Nanobody variants against a UBP-type domain

The starting design is a 124-residue nanobody with no reliably predicted placement on its target, a UBP-type domain-containing protein from the Terrabacteria group. Every structure and outcome here reflects a computed view of the interface, and none is a laboratory measurement.

Target sequence, possibly one domain of the protein: MTVRTDPHLALVRPVTPRAPGCEECLATRSPWVHLRLCLTCGHVGCCDSSPNRHARRHAAADGHPIVASLEPGEDWRWCFVHEAFV

Starting nanobody: DVQLVESGGGLVQPGGSLRLSCAASGFTFSSYEMGWFRQAPGKEREFIGAITSRRGSTYYAVSEKGRFTISRDNSKNTLYLQMNSLRPEDTAVYYCAADKDDDPRTRAEYYDYWGQGTLVTVSS

Folding the sequences together gives this model.
Amino acid sequence: MTVRTDPHLALVRPVTPRAPGCEECLATRSPWVHLRLCLTCGHVGCCDSSPNRHARRHAAADGHPIVASLEPGEDWRWCFVHEAFV
Amino acid sequence: DVQLVESGGGLVQPGGSLRLSCAASGFTFSSYEMGWFRQAPGKEREFIGAITSRRGSTYYAVSEKGRFTISRDNSKNTLYLQMNSLRPEDTAVYYCAADKDDDPRTRAEYYDYWGQGTLVTVSS
């Protein structure tokens, strides 16, 4: 029996990080806590623990719900729509 | 004083079920993400899963899919782990942990508070 997969995985592409930190935070000199990589386009955004939560905002605005963690030792992928590891 | 106290561990036969509890005090339980970890003899502490404070969403390590269920009761400041279809390789000390940030996290160093652990032994 196969495990159900998230249909949003169809949006995942080979990407590289577009910036060395949260793109929006760098532009405004705002702080972040942890970084997420959009697996559709390479956007780098700050996590939900950050004041601005740019990764979530990007996911909603661009329809790119799948992110990876950019933190050492974390190799998971997350779907913002389903609130689950994928 | 922050305290997390696990209970409900013990000896169980393979295929059995066990429910662990984690009683919390000394912080605003409802505003913390809560997680479960385990440590088998000779191994590093391993992430099992967590439940967010914001929406009560749960997420799990890929290896634990389908057998374990995390829940919380904010009125009792208690976190739960329901374990089904237990196997000998589930034998470990089980820890609850609290993370002040409501964000997906799998590494132990990102959790702020820890319990003392409760031993679960799965053996015939």

Residues are numbered sequentially along each chain, with no antibody numbering scheme. All mutations lie in the nanobody's binding loops, CDR1 to CDR3, and each step is made from, and compared with, the best design so far.

Step 1. What follows from p.Arg55Gly and p.Ser57Met in CDR2, with p.Tyr110Phe in CDR3? Prediction: The variant ranks worse than the start. It gives up a positive charge and two hydroxyl groups, but neither design has a dependable pose, so contacts cannot explain the difference. The starting design stays.

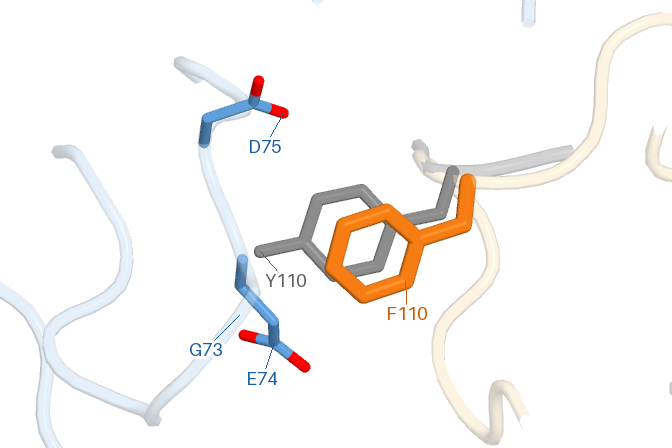
Close-up of p.Tyr110Phe, with the old binder laid onto the new pose, the old side chain gray, the new one orange, and target Gly73, Glu74 and Asp75 blue. Throughout, dashed lines are the polar contacts of just the one model drawn; the text goes by what most predictions agree on, which may be fewer bonds.

Step 2. How does the design fare with p.Glu33Asn, p.Ser57Gly and p.Asp101Ser, one in each CDR? Prediction: These mutations are expected to enhance affinity. A well-defined pose appears, in which binder Ser101 rests against target Asp48 and Ser49 and hydrogen-bonds to the latter. The backbone of binder Gly57 bonds to target Glu83, while binder Asn33 makes no lasting contact. Shedding two negative charges may suit this acid-rich site, though no single mutation can be credited. All three carry forward.

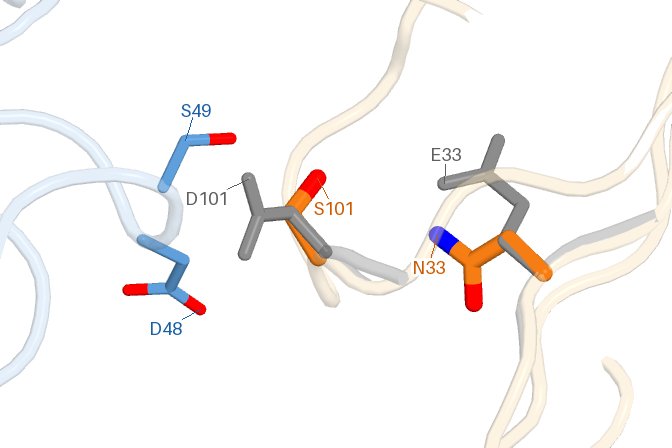
Mutations p.Asp101Ser and p.Glu33Asn with target Asp48 and Ser49, the old binder laid onto the new pose.

Step 3. What do p.Asp103Leu, p.Arg105Gln and p.Tyr110Arg do in CDR3? Prediction: They are predicted to impair binding. Beforehand, binder Asp103 forms a salt bridge with target Arg36, binder Arg105 hydrogen-bonds to target His34 and Ser49, and binder Tyr110 leans on that histidine. Afterwards the pose is uncertain, perhaps partly because leucine cannot keep the salt bridge. The step 2 design stays.

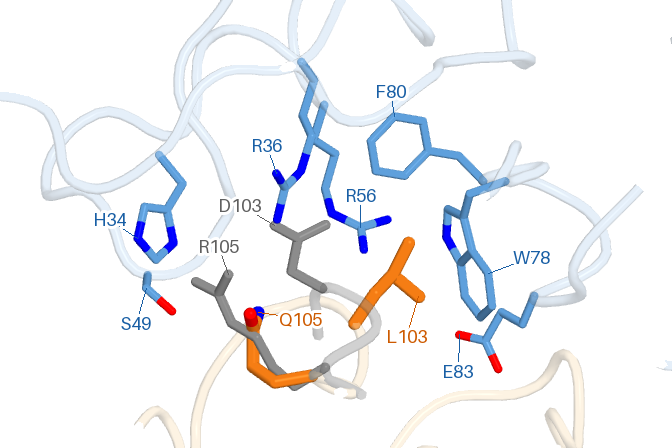
Mutations p.Asp103Leu and p.Arg105Gln, overlaid on the earlier pose, with target His34, Arg36 and Ser49.

Step 4. What happens with p.Thr52Phe and p.Arg55Ser in CDR2, plus p.Arg105Asp in CDR3? Prediction: This combination ranks far worse. In the best design so far, binder Thr52 and the backbone of binder Arg55 both hydrogen-bond to target Glu83. The variant cannot be placed reliably. One plausible cause is that a short, negative aspartate cannot reproduce the bonds from binder Arg105 to target His34 and Ser49. The set is dropped.

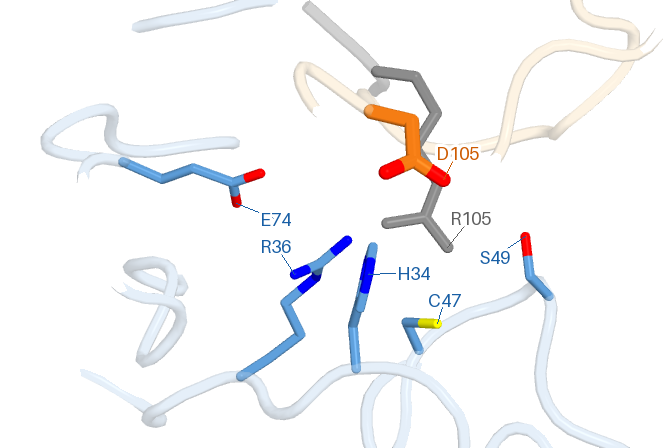
Mutation p.Arg105Asp with target His34, Arg36, Ser49 and Glu74.

Step 5. Where do p.Tyr59Val in CDR2 and p.Pro104Asp and p.Arg105Asn in CDR3 lead? Prediction: Affinity is expected to fall sharply. Binder Pro104 had lain against target Trp76, Trp78 and Phe85, with binder Tyr59 covering the last two, and now no clear pose remains. Burying a charge against aromatic rings is generally costly, and valine offers less surface than tyrosine, so both changes may contribute. Nothing carries forward.

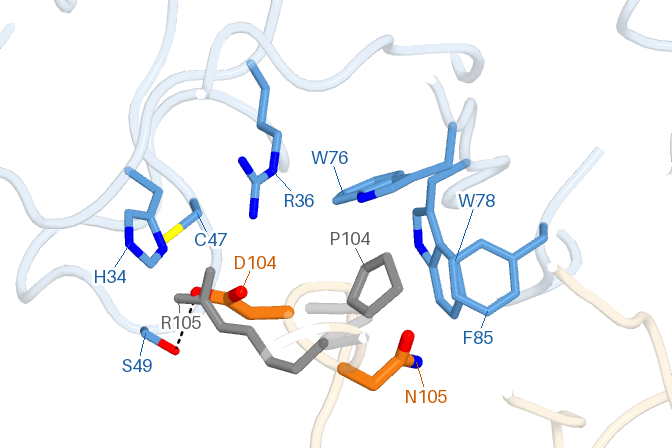
Mutations p.Pro104Asp and p.Arg105Asn with target His34, Ser49, Trp76, Trp78 and Phe85.

Step 6. What comes of p.Thr52Phe in CDR2 with p.Pro104Val and p.Tyr110Asp in CDR3? Prediction: The variant ranks far better. Binder Phe52 touches target Trp78 but loses threonine's hydrogen bond to target Glu83, and binder Val104 meets the same aromatic rings as proline did. Binder Asp110 gives up tyrosine's contact with target His34 and lies near target Glu74, a seemingly unfavorable pairing of like charges. The gain may arise elsewhere: binder Arg55 leaves target Glu83 for a salt bridge with target Asp48, and binder Asp103 adds a hydrogen bond to the backbone of target Ser49. This becomes the best design so far.

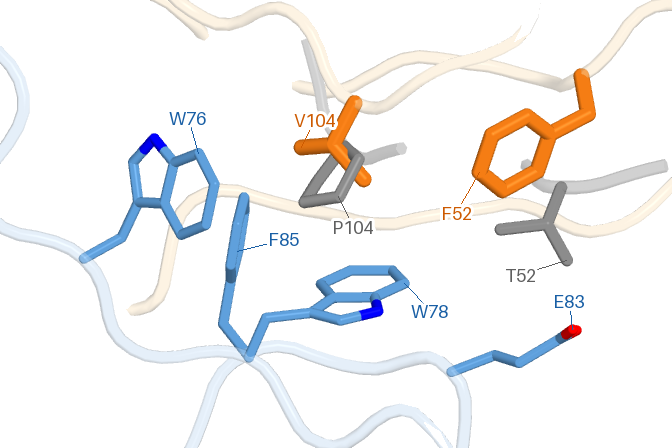
Mutations p.Pro104Val and p.Thr52Phe with target Trp76, Trp78, Glu83 and Phe85.

Step 7. What if p.Gly57Ser, p.Val104Pro and p.Asp110Tyr restore three starting residues? Prediction: The changes are predicted to impair binding greatly. Binder Ser57 only grazes target Trp78 and Glu83, binder Pro104 lacks valine's contact with that tryptophan, and binder Tyr110 returns to target His34. The salt bridge from binder Arg55 to target Asp48 disappears, as does a hydrogen bond from binder Thr106 to target Glu74. These losses may outweigh the new contacts. The step 6 design stays.

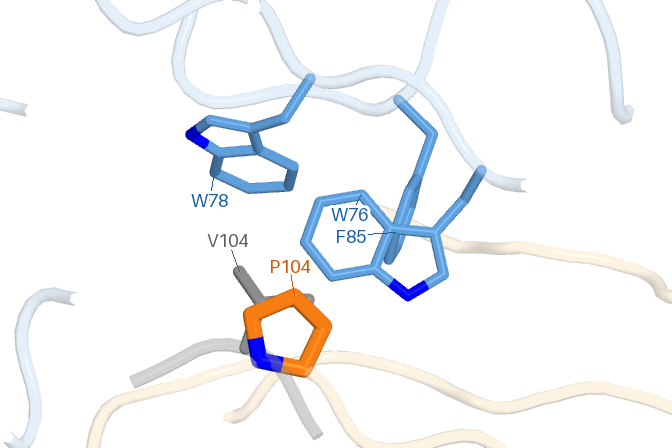
Mutation p.Val104Pro with target Trp76, Trp78 and Phe85.

Step 8. How do p.Ser101Gly, p.Asp102Glu and p.Val104Leu in CDR3 play out? Prediction: They are expected to reduce affinity substantially. Before the change, binder Ser101 brushes target Ser49 and binder Asp102 pairs with target Arg53; after it, the placement is unresolved. Glutamate and leucine preserve charge and hydrophobicity but are longer, which could upset a close fit, while glycine may loosen the loop. None is kept.

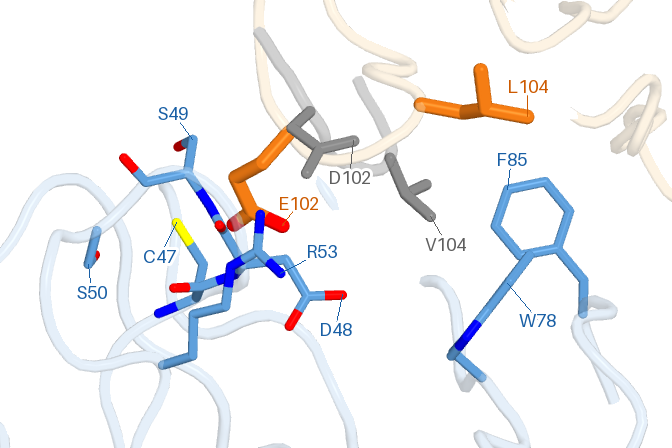
Mutations p.Asp102Glu and p.Val104Leu, overlaid on the earlier pose, with target Asp48, Arg53, Trp78 and Phe85.

Step 9. What is the effect of p.Val104Ile, p.Thr106Phe and p.Arg107Lys, also in CDR3? Prediction: The design ranks far worse. Binder Thr106 had hydrogen-bonded to target Glu74 and Trp76, while binder Arg107 had engaged target Glu71 and the backbone of target Pro72. Phenylalanine has no hydroxyl, and lysine offers fewer hydrogen-bonding options than arginine, which may be why no convincing pose emerges. The variant is set aside.

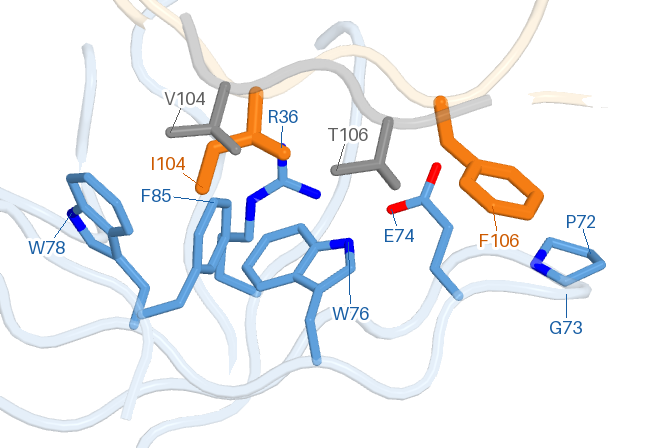
Mutations p.Thr106Phe and p.Val104Ile with target Glu74, Trp76, Trp78 and Phe85.

Step 10. What about the consecutive mutations p.Asp102Tyr, p.Asp103Ile and p.Val104Glu? Prediction: Much weaker binding is expected. The binder loses the aspartates that pair with target Arg53 and Arg36, and gains a charge where valine met the target's aromatic patch. Any of these could account for the loss of a trustworthy pose. The best design so far is unchanged.

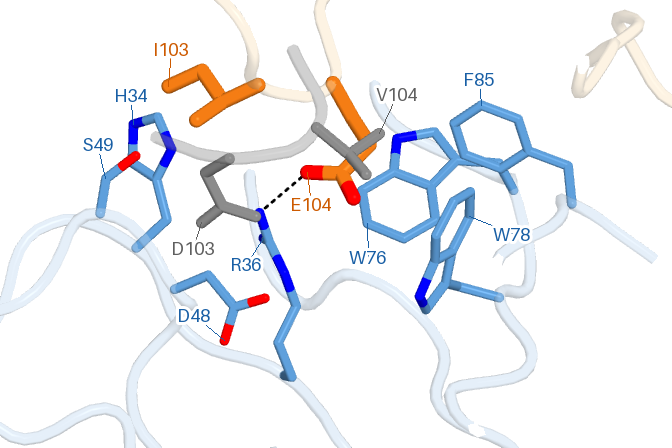
Mutations p.Asp103Ile and p.Val104Glu with target Arg36, Asp48, Trp76, Trp78 and Phe85.

Step 11. How does p.Arg55Gly in CDR2 combine with p.Val104Ile and p.Thr106Phe? Prediction: Together they rank far worse. Glycine cannot form the salt bridge from binder Arg55 to target Asp48, and the complex becomes ill-defined. Binder Arg107 is intact this time, so suspicion falls on the pair shared with step 9, although the glycine clouds that comparison. The set is discarded.

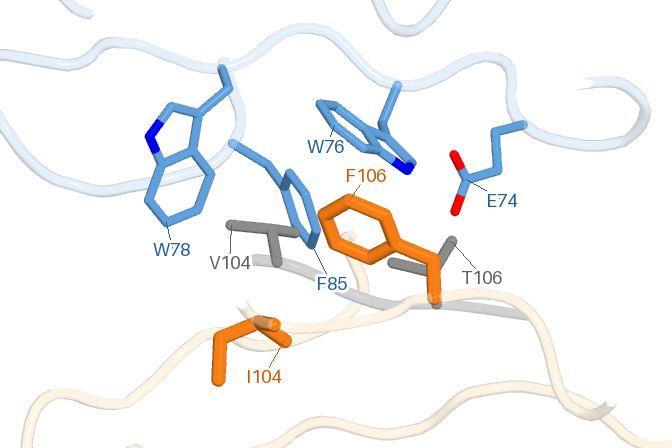
Mutations p.Thr106Phe and p.Val104Ile, overlaid on the earlier pose, with target Glu74, Trp76, Trp78 and Phe85.

Step 12. What if p.Val104Ile and p.Thr106Phe come with p.Asp110Tyr? Prediction: This set is expected to reduce affinity markedly. Tyrosine removes the binder's negative charge near target Glu74, yet the nanobody finds no settled position. The repeated pair may crowd target Trp76 and Phe85 or cost threonine's hydrogen bonds, but neither mutation is tested alone. The step 6 design remains.

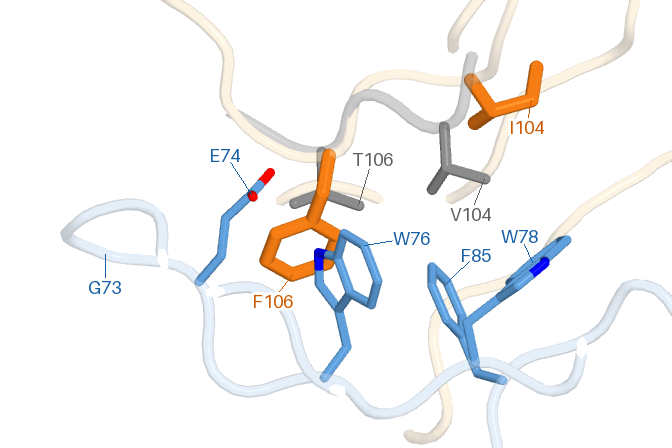
Mutations p.Thr106Phe and p.Val104Ile, overlaid on the earlier pose, with target Gly73, Glu74, Trp76 and Phe85.

Step 13. What do p.Val104Met, p.Arg107Leu and p.Asp110Leu bring to CDR3? Prediction: Binding is predicted to be severely impaired. Leucine cannot replace the salt bridge from binder Arg107 to target Glu71, and flexible methionine may fit the target's aromatic patch less neatly than valine. With the new pose in doubt, both explanations are inferences from the old contacts. The mutations are dropped.

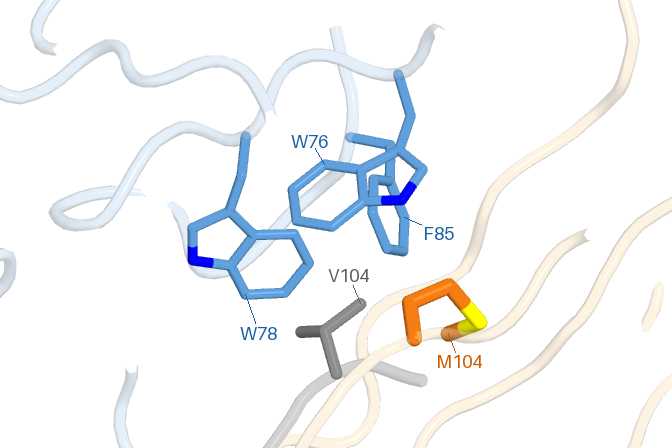
Mutation p.Val104Met with target Trp76, Trp78 and Phe85.

Step 14. How does the nanobody respond to p.Arg55Tyr, p.Asp103Gly and p.Arg105Asp? Prediction: It ranks far worse. The mutations remove the side chains that form salt bridges with target Asp48 and Arg36, and reverse the charge beside target His34. No firm pose results. Although binder Arg105 sits near the like-charged target Arg36, every set that replaces it ranks worse, suggesting its hydrogen bonds are worth that cost. Nothing is kept.

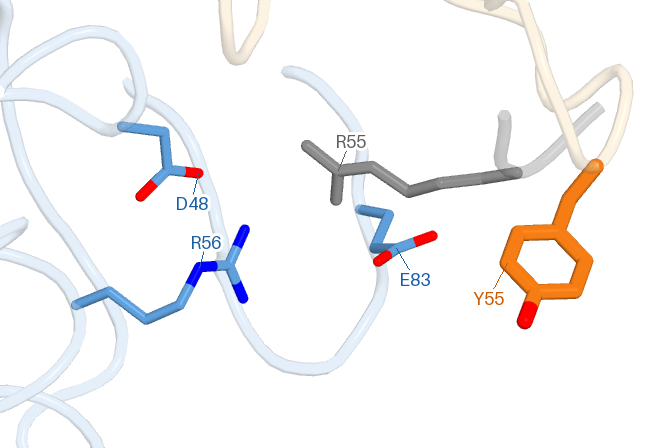
Mutation p.Arg55Tyr, overlaid on the earlier pose, with target Asp48, Arg56 and Glu83.

Step 15. What results from p.Arg55Gly, p.Val104Ile and p.Asp110Tyr? Prediction: A large reduction in affinity is expected. The pose is unreliable even with binder Thr106 retained, so phenylalanine there need not be the whole story in steps 11 and 12. The missing salt bridge to target Asp48, extra bulk at the aromatic patch or the returning tyrosine could each matter. The step 6 design stays.

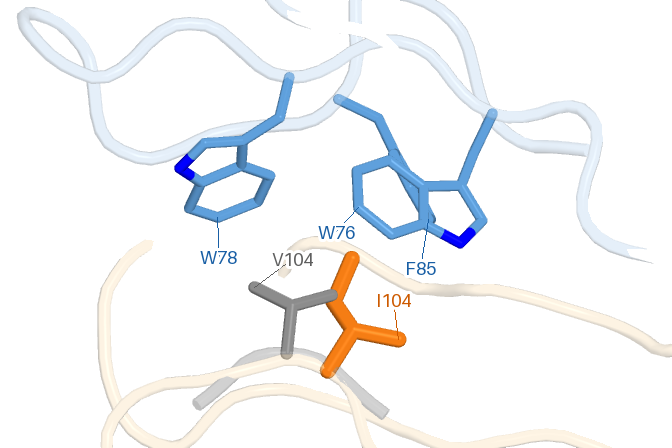
Mutation p.Val104Ile with target Trp76, Trp78 and Phe85.

Step 16. Where do p.Phe52Asn and p.Arg55Lys in CDR2, with p.Thr106Lys in CDR3, take the design? Prediction: They are predicted to impair binding considerably. The binder loses the ring that touched target Trp78 and the hydroxyl that bonded to target Glu74 and Trp76. Lysines might seem suited to nearby target Asp48 and Glu74, but no secure placement is found, suggesting that matching charge is not enough. The set is left behind.

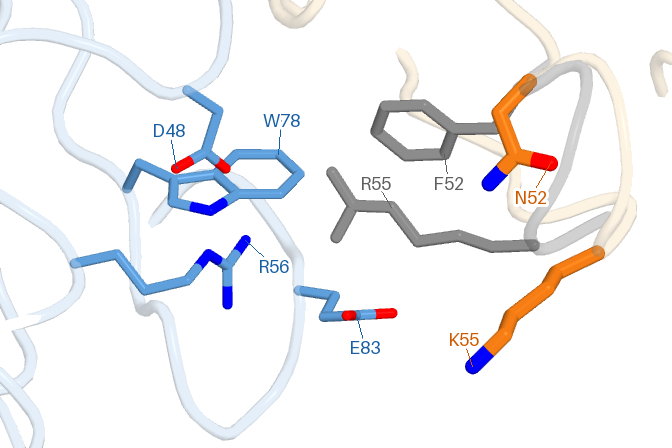
Mutations p.Arg55Lys and p.Phe52Asn, overlaid on the earlier pose, with target Asp48, Arg56, Trp78 and Glu83.

Step 17. What if p.Phe52Thr, p.Gly57Ser and p.Val104Pro restore three starting residues? Prediction: The changes are predicted to improve binding greatly. Binder Thr52 reaches target Phe85 as well as Trp78, and binder Pro104 keeps valine's aromatic partners. Where glycine had no steady contact, binder Ser57 lies against target Ala84 and hydrogen-bonds to the backbone of target Phe85. Binder Arg55 loses its salt bridge, but binder Arg54 gains one with target Glu83, and binder Tyr59 bonds to target Asp75. A better-seated CDR2 is a plausible explanation, and all three mutations are kept.

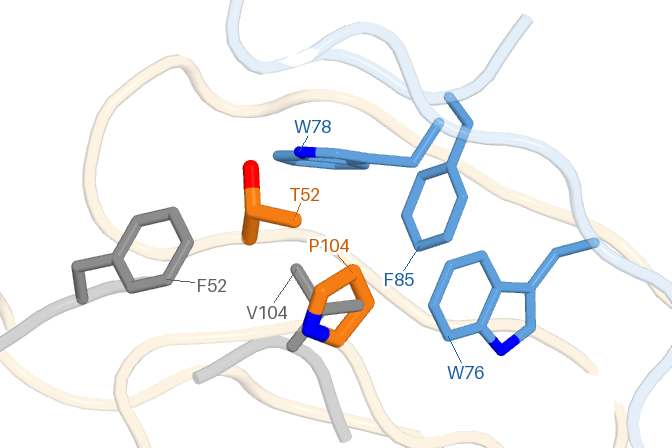
Mutations p.Val104Pro and p.Phe52Thr with target Trp76, Trp78 and Phe85.

The step 17 design is the best overall, ranking far better than the start, with a confidently predicted interface.

Final nanobody: DVQLVESGGGLVQPGGSLRLSCAASGFTFSSYNMGWFRQAPGKEREFIGAITSRRGSTYYAVSEKGRFTISRDNSKNTLYLQMNSLRPEDTAVYYCAADKSDDPRTRAEDYDYWGQGTLVTVSS

Its net mutations are p.Glu33Asn, p.Asp101Ser and p.Tyr110Asp. Their direct contacts do not explain the gain, so they may act through loop shape or overall charge. Context also matters: binder Ser57 and Pro104 return in both steps 7 and 17, with opposite outcomes, and those variants differ only at positions 52 and 110.

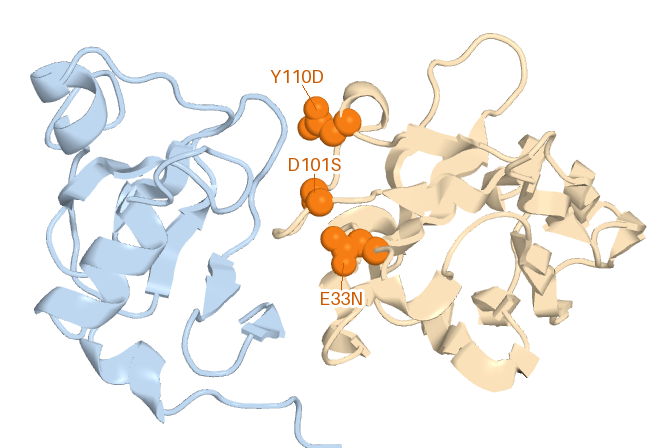
The final complex, with the target pale blue, the binder pale orange and side chains that differ from the start as orange spheres.

What does this target want from a binder? The predictions favor a compact, nonpolar residue at binder position 104, proline or valine depending on its neighbors, against target Trp76, Trp78 and Phe85. Around it they favor a polar CDR3: aspartates at 102 and 103 for target Arg53 and Arg36, arginine at 105 for target His34 and Ser49, threonine at 106 for target Glu74, and arginine at 107 for target Glu71.

In CDR2, the favored arrangement has binder Thr52, Ser57 and Tyr59 gathered around target Phe85, with binder Arg54 and Arg55 at target Glu83. The highest-ranking designs also share neutral residues at binder positions 33 and 101 and aspartate at 110.

The predictions disfavor combinations that put charge or extra bulk at binder position 104, a large side chain at 106, or substitutes for the CDR3 residues that form salt bridges. Because mutations always come in groups here, these preferences are firmer for combinations than for any single residue.